Interviewer: A phenylalanine sits between an aspartate and an arginine on a loop of our target, archaeal Gar1, a protein of the H/ACA RNA-protein complex. The binder is a nanobody, numbered sequentially along its chain.

The target sequence is: MQWIGKVLHVTPFKHAITRIRPIKGRLPVEVNMYVIDDDFRPVGKIDNIFGPIEHPYISVRLNAKVRDLSKLVGRNLYALSEREYEQIVSRVRL

The starting nanobody is: QVQLVESGGGLVQAEGSLRLSCLVSGDIEDYIAMGWYRQAPGKQREFVARIYGLGTPDYADSVRGRFTISKDNSKKTLYLQMGSLQPEDTAVYYCRLNAFTPYWGQGTQVTVSS

In silico complex, binder last:
Amino acid sequence: MQWIGKVLHVTPFKHAITRIRPIKGRLPVEVNMYVIDDDFRPVGKIDNIFGPIEHPYISVRLNAKVRDLSKLVGRNLYALSEREYEQIVSRVRL
Amino acid sequence: QVQLVESGGGLVQAEGSLRLSCLVSGDIEDYIAMGWYRQAPGKQREFVARIYGLGTPDYADSVRGRFTISKDNSKKTLYLQMGSLQPEDTAVYYCRLNAFTPYWGQGTQVTVSS
């Protein structure tokens, strides 16, 4: 999993915005990666990467079921590949 | 919606054992972990144990070696086997599900007499 920064703010359209510096000129994350918080909850997926090449912003589209959006500000977010996410997630259907 | 219902609490003598259960019902979504937290009177709620999706457990240092967390997916039930109980373990125990929103049960009282 890859740390993608602390949440700077949440937009009116339920996107959490973080910021990260590339490592060795490479951005270690991609659009559609899964995102979890530092309390081991799923929150959504990366939907956009924008801003300066040297210090881009990451936009995380939050799942509609995420509540208490103001409490996300300052939390650490982590990006996972589909393979990594499937190794830690569980699903139970009724 | 998801509902969590704890059971198995009660009064027990020091060095005794209890097994807590948490039945999960409703429309269940992706979750990373299920766990137990506890809150003693006048104290903040504290982490006790959690189990991740593939069955890996994690414990608070204060309970490691005495408590065992497990789950039974077919019964949609999370368990906490508590052994070597001490008066300091007296608290309300809450079940939690780490989904897109944190789901909590209403709690079950555990009282350990000396």
């Amino acid at each position: 999993m890859q740390w993608i920064g602390k949440v700077l703010h949440v937009t009116p359209f339920k996107h959490a915005i973080t910021r990260i510096r590339p490592i060795k000129g490479r951005l270690p994350v991609e659009v559609n990666m899964y995102v979890i918080d530092d309390d081991f909850r799923p929150v959504g997926k990366i939907d956009n990467i924008f801003g300066p090449i040297e210090h881009p912003y990451i936009s995380v589209r939050l799942n509609a079921k995420v509540r208490d959006l103001s409490k996300l500000v300052g939390r650490n977010l982590y990006a996972l590949s589909e393979r990594e996410y499937e190794q830690i997630v569980s699903r139970v259907r009724l | 919606q998801v509902q969590l219902v704890e059971s198995g609490g009660g009064l027990v003598q020091a060095e005794g054992s209890l097994r807590l259960s948490c039945l999960v019902s409703g429309d269940i979504e992706d979750y990373i972990a299920m766990g137990w937290y506890r809150q003693a009177p006048g104290k903040q709620r504290e982490f006790v144990a959690r189990i991740y999706g593939l069955g890996t457990p994690d414990y608070a240092d204060s309970v490691r070696g005495r408590f065992t967390i497990s789950k039974d997916n077919s019964k949609k039930t999370l368990y906490l086997q508590m052994g070597s109980l001490q008066p300091e373990d007296t608290a309300v125990y809450y079940c939690r599900l780490n989904a897109f929103t944190p789901y909590w049960g209403q709690g079950t009282q555990v009282t350990v007499s000396s």

How do they meet?

Designer: Every structure and binding effect here is a prediction, and nothing has been measured. That phenylalanine is Gar1's Phe40, in the loop from Asp39 to Pro42. The nanobody's CDR2 lies against it, CDR3 runs past Arg41 toward Lys65, and CDR1 reaches the target's tail, from Tyr85 onward. Each candidate is compared with the parent, the best design up to that point.

Interviewer: What does Ile28Val/Leu54Gly/Phe100Tyr do?

Designer: It ranks better and becomes the parent. In CDR3, Tyr100 keeps the phenylalanine's backbone hydrogen bond to Gar1's Arg41 and its seat against Pro42, Val43, Asn63, Lys65 and Val66. The smaller Val28 in CDR1 and Gly54 in CDR2 loosen contact with the target's Val92 and Gln87, respectively. These contacts don't explain the gain, and no single mutation can take credit.

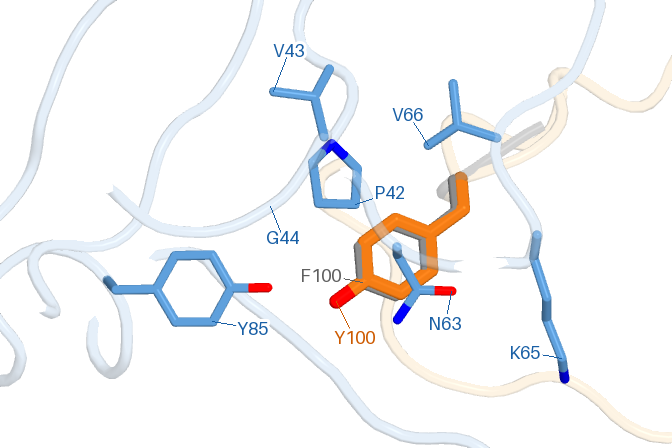
Phe100Tyr is shown near Gar1's Pro42, Val43 and Lys65, with the old side chain gray, the new one orange and target residues blue. Each close-up shows one of several predicted models, with close polar atoms joined by dashes; the description keeps to bonds found in a majority of the models.

Interviewer: And Tyr31Ile/Thr56Ser/Ala99Ser?

Designer: This candidate ranks far better, so all three carry forward. Ile31 in CDR1 gives up the tyrosine's contact with Gar1's Val92 and a hydrogen bond to Ser90, but keeps the backbone pairing with Ser90. Neighbouring Asp30 gains contact with the target's Pro42 and Tyr85, while the binder's Thr101 loses a bond to Lys65's backbone. Ser56 stays clear of Gar1 and Ser99 only grazes it. CDR1 may settle more comfortably, though the mutations can't be separated.

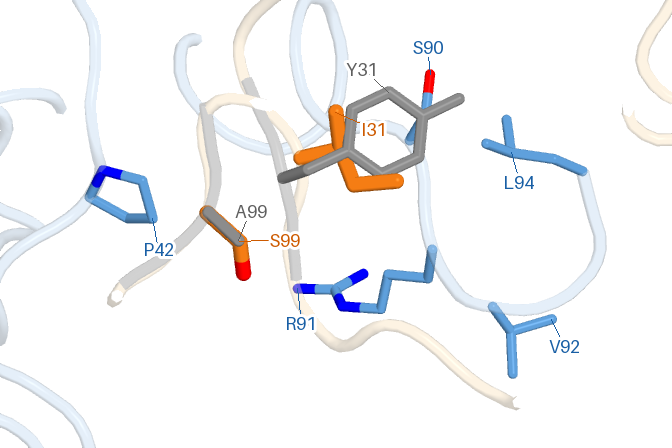
Tyr31Ile and Ala99Ser appear with the target's Pro42, Ser90 and Val92.

Interviewer: What about Pro57Thr, in CDR2?

Designer: The ranking is about the same, and the parent stays. Neither residue makes lasting contact with Gar1, which probably explains the indifference.

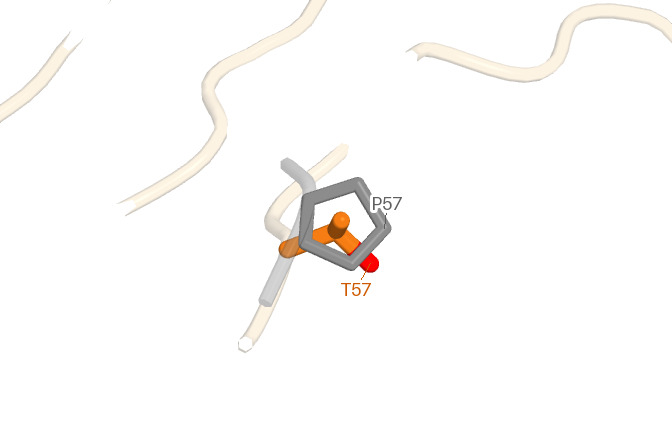
Pro57Thr is shown with no target residue near enough to draw.

Interviewer: How does Tyr100Asp fare?

Designer: It ranks far worse, with no reliable bound arrangement predicted. The ring lay across Gar1's Pro42, Val43 and Val66 and beside Asn63 and Lys65. A short, charged aspartate presumably cannot cover that largely nonpolar patch, even with a lysine nearby.

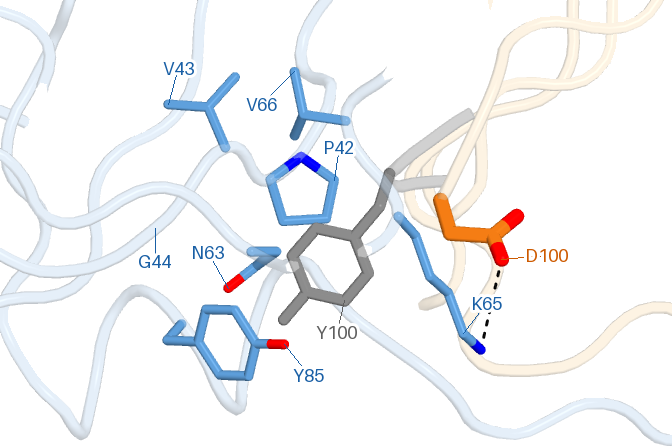
Tyr100Asp is drawn among Gar1's Pro42, Val43, Asn63, Lys65 and Val66.

Interviewer: Arg96 in CDR3 sits near the target's Arg41, a like charge. What happens with Arg96His?

Designer: The candidate ranks far worse. Arg96 also forms a salt bridge with Gar1's Asp39, whereas the shorter, mostly neutral histidine holds on to nothing. The binder's Asp30 and Pro102 lose contact with Pro42 and Arg41, too. The bridge seems worth more than any repulsion costs.

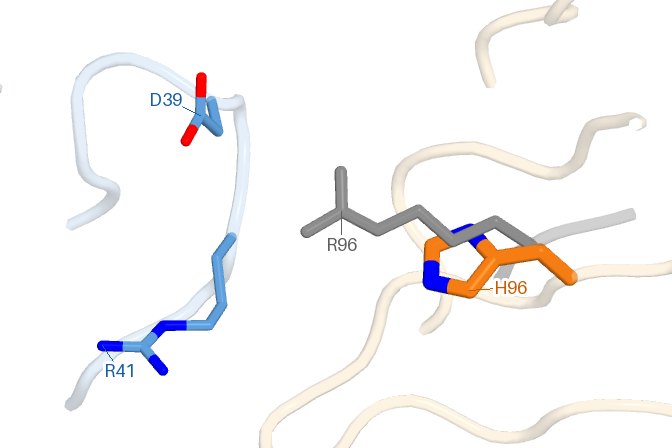
Arg96His is shown beside the target's Asp39 and Arg41.

Interviewer: Does Asp27Leu change anything?

Designer: It ranks about level with the parent and isn't kept. This CDR1 aspartate rests against Gar1's Arg93, while leucine merely brushes the tail from Val92 to Leu94. Asp30 again slips off the target's Pro42, which suggests that neither contact matters much.

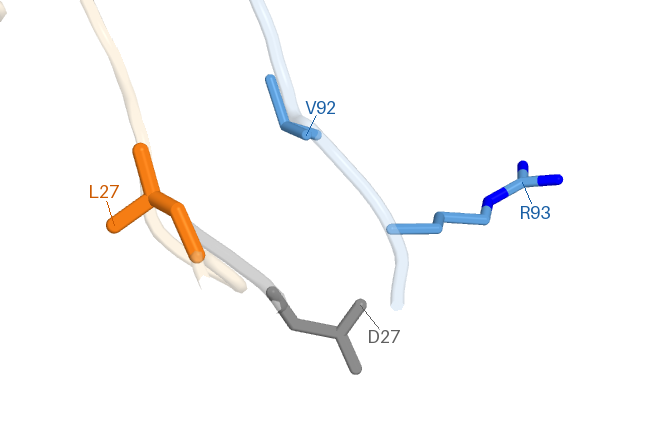
Asp27Leu appears next to Gar1's Val92 and Arg93.

Interviewer: And Glu29His, in the same loop?

Designer: That one ranks far worse. Glu29 lies along the target's Lys65 and forms a salt bridge with it, but histidine hardly reaches the lysine. The binder's Thr101 regains its bond to that lysine's backbone, and Asp30 leaves Pro42. The lost charge pair is the likeliest cause.

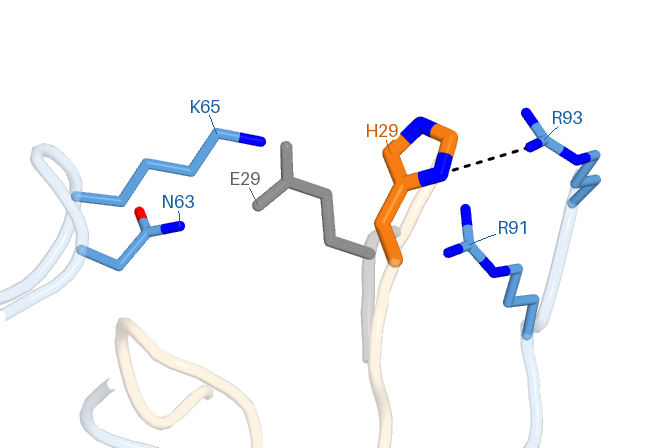
Glu29His is drawn with the target's Asn63, Lys65, Arg91 and Arg93.

Interviewer: What comes of Ile32Arg/Asn98Thr/Pro102Lys?

Designer: A candidate that ranks far worse and has no dependable docked structure. In the parent, CDR1's Ile32 nestles among Gar1's Ile36, Phe40, Arg41, Pro42, Tyr85, Ile88 and Val89, a greasy hollow ill suited to arginine. In CDR3, Asn98 hydrogen-bonds to the backbone of Asp39 and Phe40, and Pro102 leans on Arg41, where lysine would add a like charge. Any of these could be responsible.

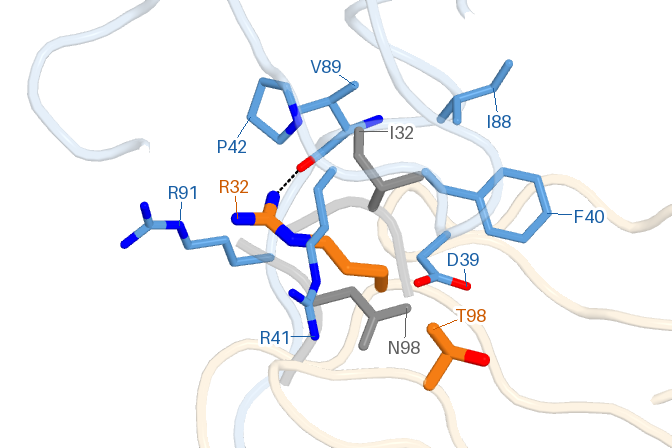
Ile32Arg and Asn98Thr are shown with Gar1's Asp39 to Pro42, Ile88 and Val89.

Interviewer: How about Tyr52His, in CDR2?

Designer: It ranks much the same, so tyrosine stays. Histidine still lies against the target's Phe40, and one flat ring can apparently stand in for another. The binder's Pro102 loses touch with Arg41 at no evident cost.

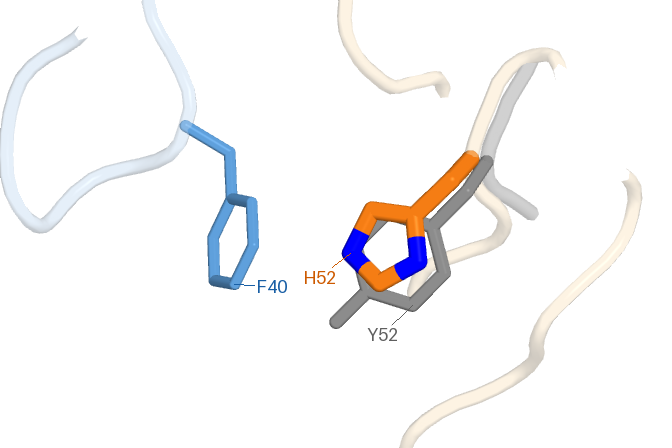
Tyr52His appears beside the target's Phe40.

Interviewer: Where does Val28Glu/Glu29Asp/Asp30Ile land?

Designer: It ranks far worse than the parent. Glu28 preserves the valine's backbone pairing with Gar1's Val92. The shorter Asp29, however, trades the Lys65 salt bridge for a backbone bond to Arg91. Ile30 finds nonpolar contacts but cannot replace the aspartate's hydrogen bond to Tyr85 or its bridge to Arg91, and the binder's Ile31 and Ile32 shed contacts. Placement of the acids seems to matter, since the loop's net charge is unchanged.

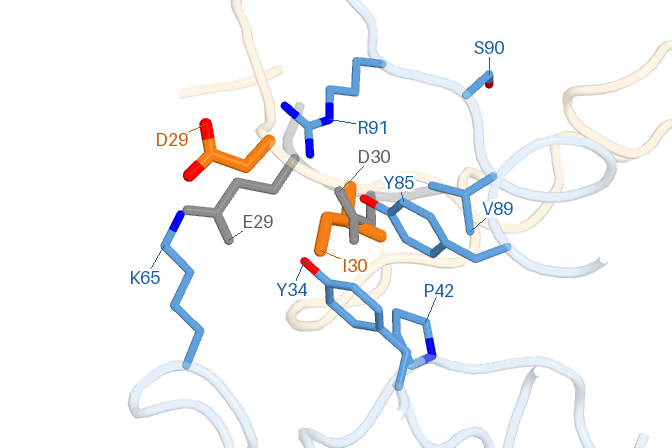
Asp30Ile and Glu29Asp are drawn with Gar1's Tyr34, Pro42, Lys65, Tyr85 and Arg91.

Interviewer: What about Ile31Ser/Met34Ile/Arg96Asp?

Designer: Those leave it ranking far worse. Asp96 bridges to the target's Arg41 in place of Asp39, and Ile34 in CDR1 newly meets Val92. But Ser31 loses the backbone pairing with Ser90, Val28 loses its pairing with Val92, and Asp30 lets go of Tyr85 and bridges to Lys65. The tail appears to shift, and the new salt bridges don't compensate.

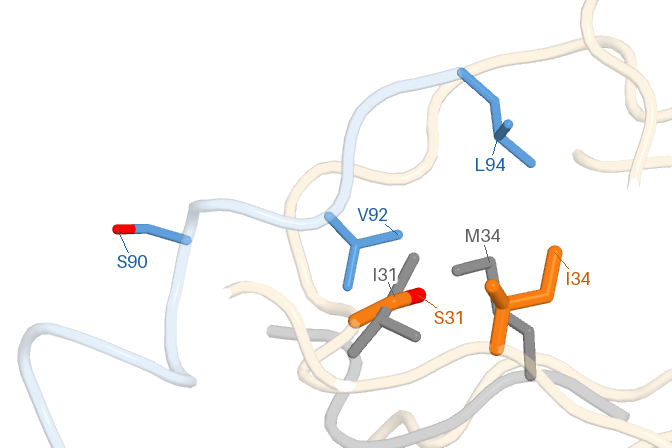
Ile31Ser and Met34Ile are shown near the target's Ser90, Val92 and Leu94.

Interviewer: And Gly53Asp/Arg96Tyr/Tyr100Val?

Designer: Far worse is how it ranks, and its placement on Gar1 is uncertain. Gly53 in CDR2 pairs its backbone with the target's Ile88, where a side chain might crowd. The other mutations remove the charge facing Asp39 and the ring over Pro42 and Val43, so the blame can't be divided.

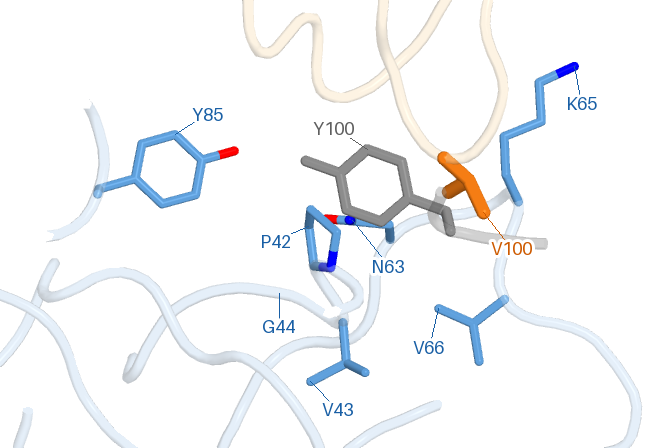
Tyr100Val appears with Gar1's Pro42, Val43, Lys65 and Val66.

Interviewer: What does Leu97Met/Ser99Arg/Tyr100Lys do to CDR3?

Designer: The design ranks far worse, without a trustworthy complex. Leu97 had no stable contact, and Ser99 only skimmed Gar1's Arg41 and Pro42. Losing the ring while adding positive charges near the target's Arg41 and Lys65 is a plausible explanation.

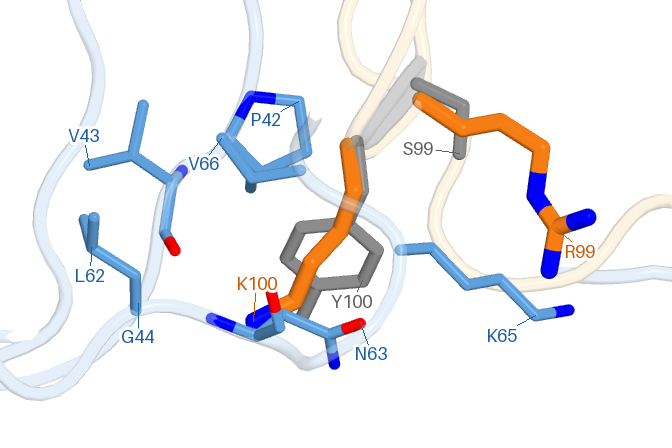
Tyr100Lys and Ser99Arg are laid onto the parent's pose, near Gar1's Pro42, Val43 and Lys65.

Interviewer: Ile31Met/Ile32Val/Arg50Leu brings in only nonpolar residues. What happens?

Designer: It ranks far worse, and no binding mode is clearly predicted. Valine may underfill Ile32's hollow, methionine may unsettle the pairing with Gar1's Ser90, and leucine may not reproduce the contact between CDR2's Arg50 and Phe40. None is tested alone.

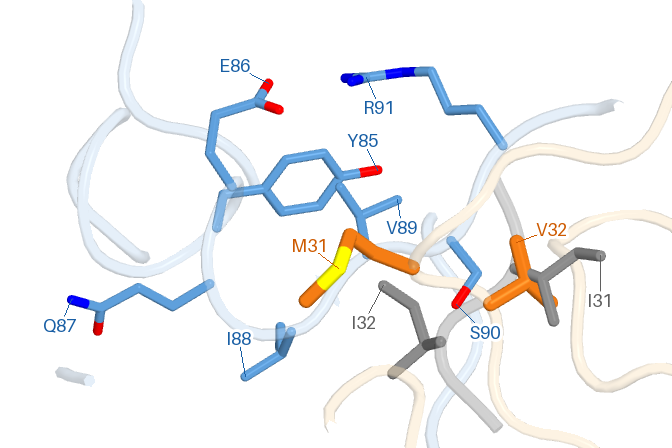
Ile32Val and Ile31Met are overlaid on the parent's pose, beside the target's Tyr85 to Arg91.

Interviewer: How does Asp30Leu/Ile32Leu/Tyr52Ile compare?

Designer: It ranks far worse. Leu30 cannot make the polar links to Gar1's Tyr85 and Arg91. Leu32 keeps Ile36, Pro42 and Ile88 but loses the rest of the hollow, while Ile52 still touches Phe40. The backbone pairings with Ser90 and Val92 vanish, despite a new bridge from the binder's Arg50 to Asp39. I infer that CDR1 needs the right shapes and polar groups as well as greasy surface.

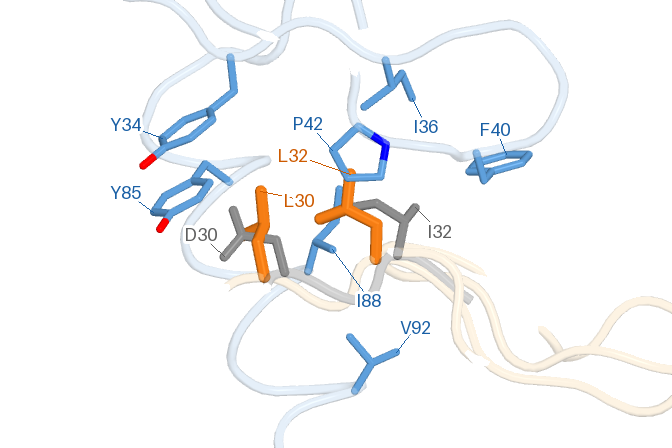
Ile32Leu and Asp30Leu are drawn with Gar1's Ile36, Phe40, Pro42, Tyr85 and Ile88.

Interviewer: And Val28Arg/Ala33Met/Tyr100Gln?

Designer: This ranks far worse too, with no convincing fit. Val28 paired with the target's Val92, and Ala33 in CDR1 just grazed Phe40. Both become bulkier, while polar glutamine replaces the ring at 100. That loss might suffice, judging by Tyr100Asp, but it isn't isolated here.

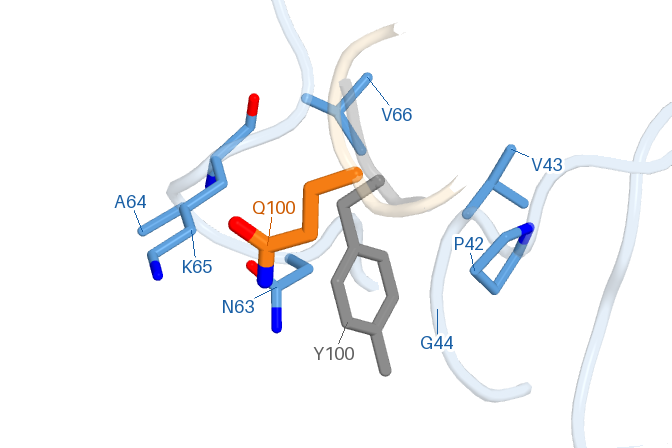
Tyr100Gln is placed on the parent's pose among Gar1's Pro42, Val43, Asn63 and Lys65.

Interviewer: What is the result of Asp30Gly/Ile32Leu/Asn98Ser?

Designer: The candidate ranks far worse, and the prediction cannot place it with confidence. Glycine removes the side chain that holds Gar1's Tyr85 and Arg91, leucine changes the shape in the hollow, and serine may be too short to reach the backbone of Asp39 and Phe40.

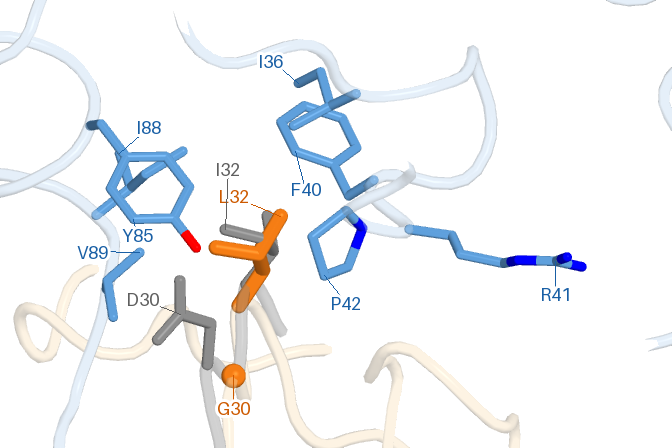
Ile32Leu and Asp30Gly are shown with the target's Ile36, Phe40, Tyr85 and Val89.

Interviewer: What about Asp27Glu/Arg96Gln/Tyr100Lys?

Designer: It ranks far worse and lacks a credible bound structure. Position 27, beside Gar1's Arg93, tolerated leucine, so I suspect the others. Neutral glutamine can't form the Asp39 salt bridge, and lysine puts a positive charge where the ring lay against Lys65.

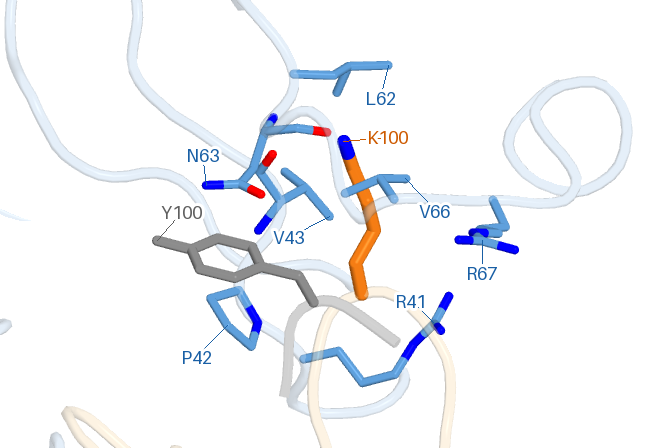
Tyr100Lys is superimposed on the parent's pose near Gar1's Arg41, Pro42, Val43 and Val66.

Interviewer: And Tyr52Phe?

Designer: It ranks better and becomes the parent. The ring stays against the target's Phe40, and only the hydroxyl goes. Elsewhere, the binder's Val28 gains contact with Val92, and Ser99 gains a backbone hydrogen bond to Arg41. Since polar histidine only matched tyrosine, a wholly nonpolar ring may suit Phe40 best.

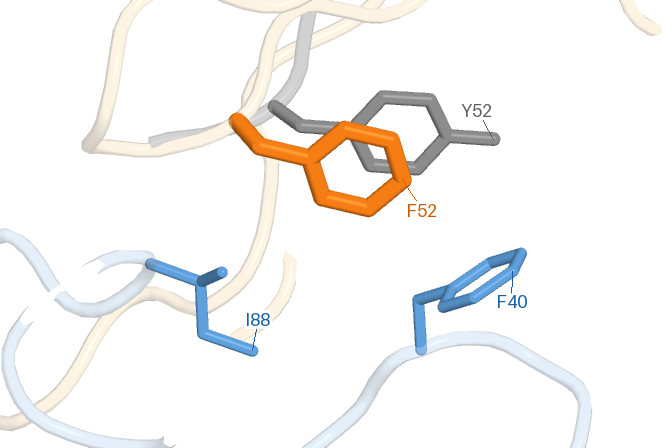
Tyr52Phe appears with Gar1's Phe40 and Ile88.

Interviewer: Which design comes out on top?

Designer: That one, carrying Ile28Val/Tyr31Ile/Tyr52Phe/Leu54Gly/Thr56Ser/Ala99Ser/Phe100Tyr. It ranks far better than the start, and its interface is predicted with confidence, though real binding remains unknown.

Its sequence is: QVQLVESGGGLVQAEGSLRLSCLVSGDVEDIIAMGWYRQAPGKQREFVARIFGGGSPDYADSVRGRFTISKDNSKKTLYLQMGSLQPEDTAVYYCRLNSYTPYWGQGTQVTVSS

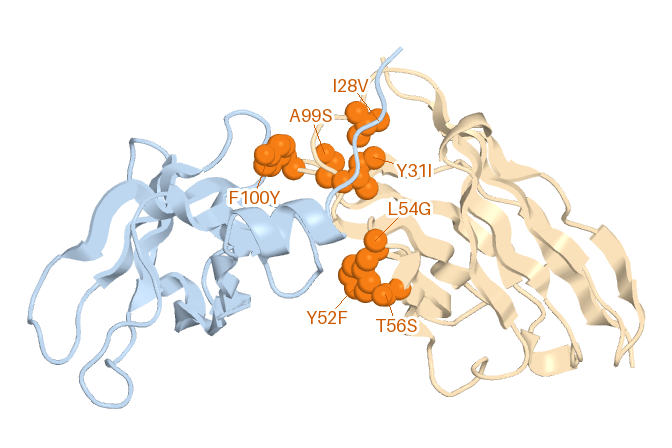
The final complex shows Gar1 in pale blue and the nanobody in pale orange, with side chains that differ from the start as orange spheres.

Interviewer: So what does Gar1 want from a binder?

Designer: The predictions favor an aromatic ring at binder position 100, over the target's Pro42, Val43 and Val66, and a nonpolar ring at 52 against Phe40. They favor Arg96 facing Asp39 and Glu29 reaching Lys65, since replacing either alone with histidine is very costly.

With less certainty, because the evidence comes from combined mutations, they favor isoleucine at 32 in the hollow, Asp30 holding Tyr85 and Arg91, and Asn98 bonding to the Phe40 loop. The best design also pairs backbones with the target's tail: Val28 with Val92, Ile31 with Ser90, Gly53 with Ile88 and Gly54 with Gln87.

Binder positions 27 and 57 look tolerant. The changes to avoid are putting a small or charged residue in place of the ring at 100, breaking the salt bridges, and reshaping CDR1 in ways that undo its backbone pairing with the tail.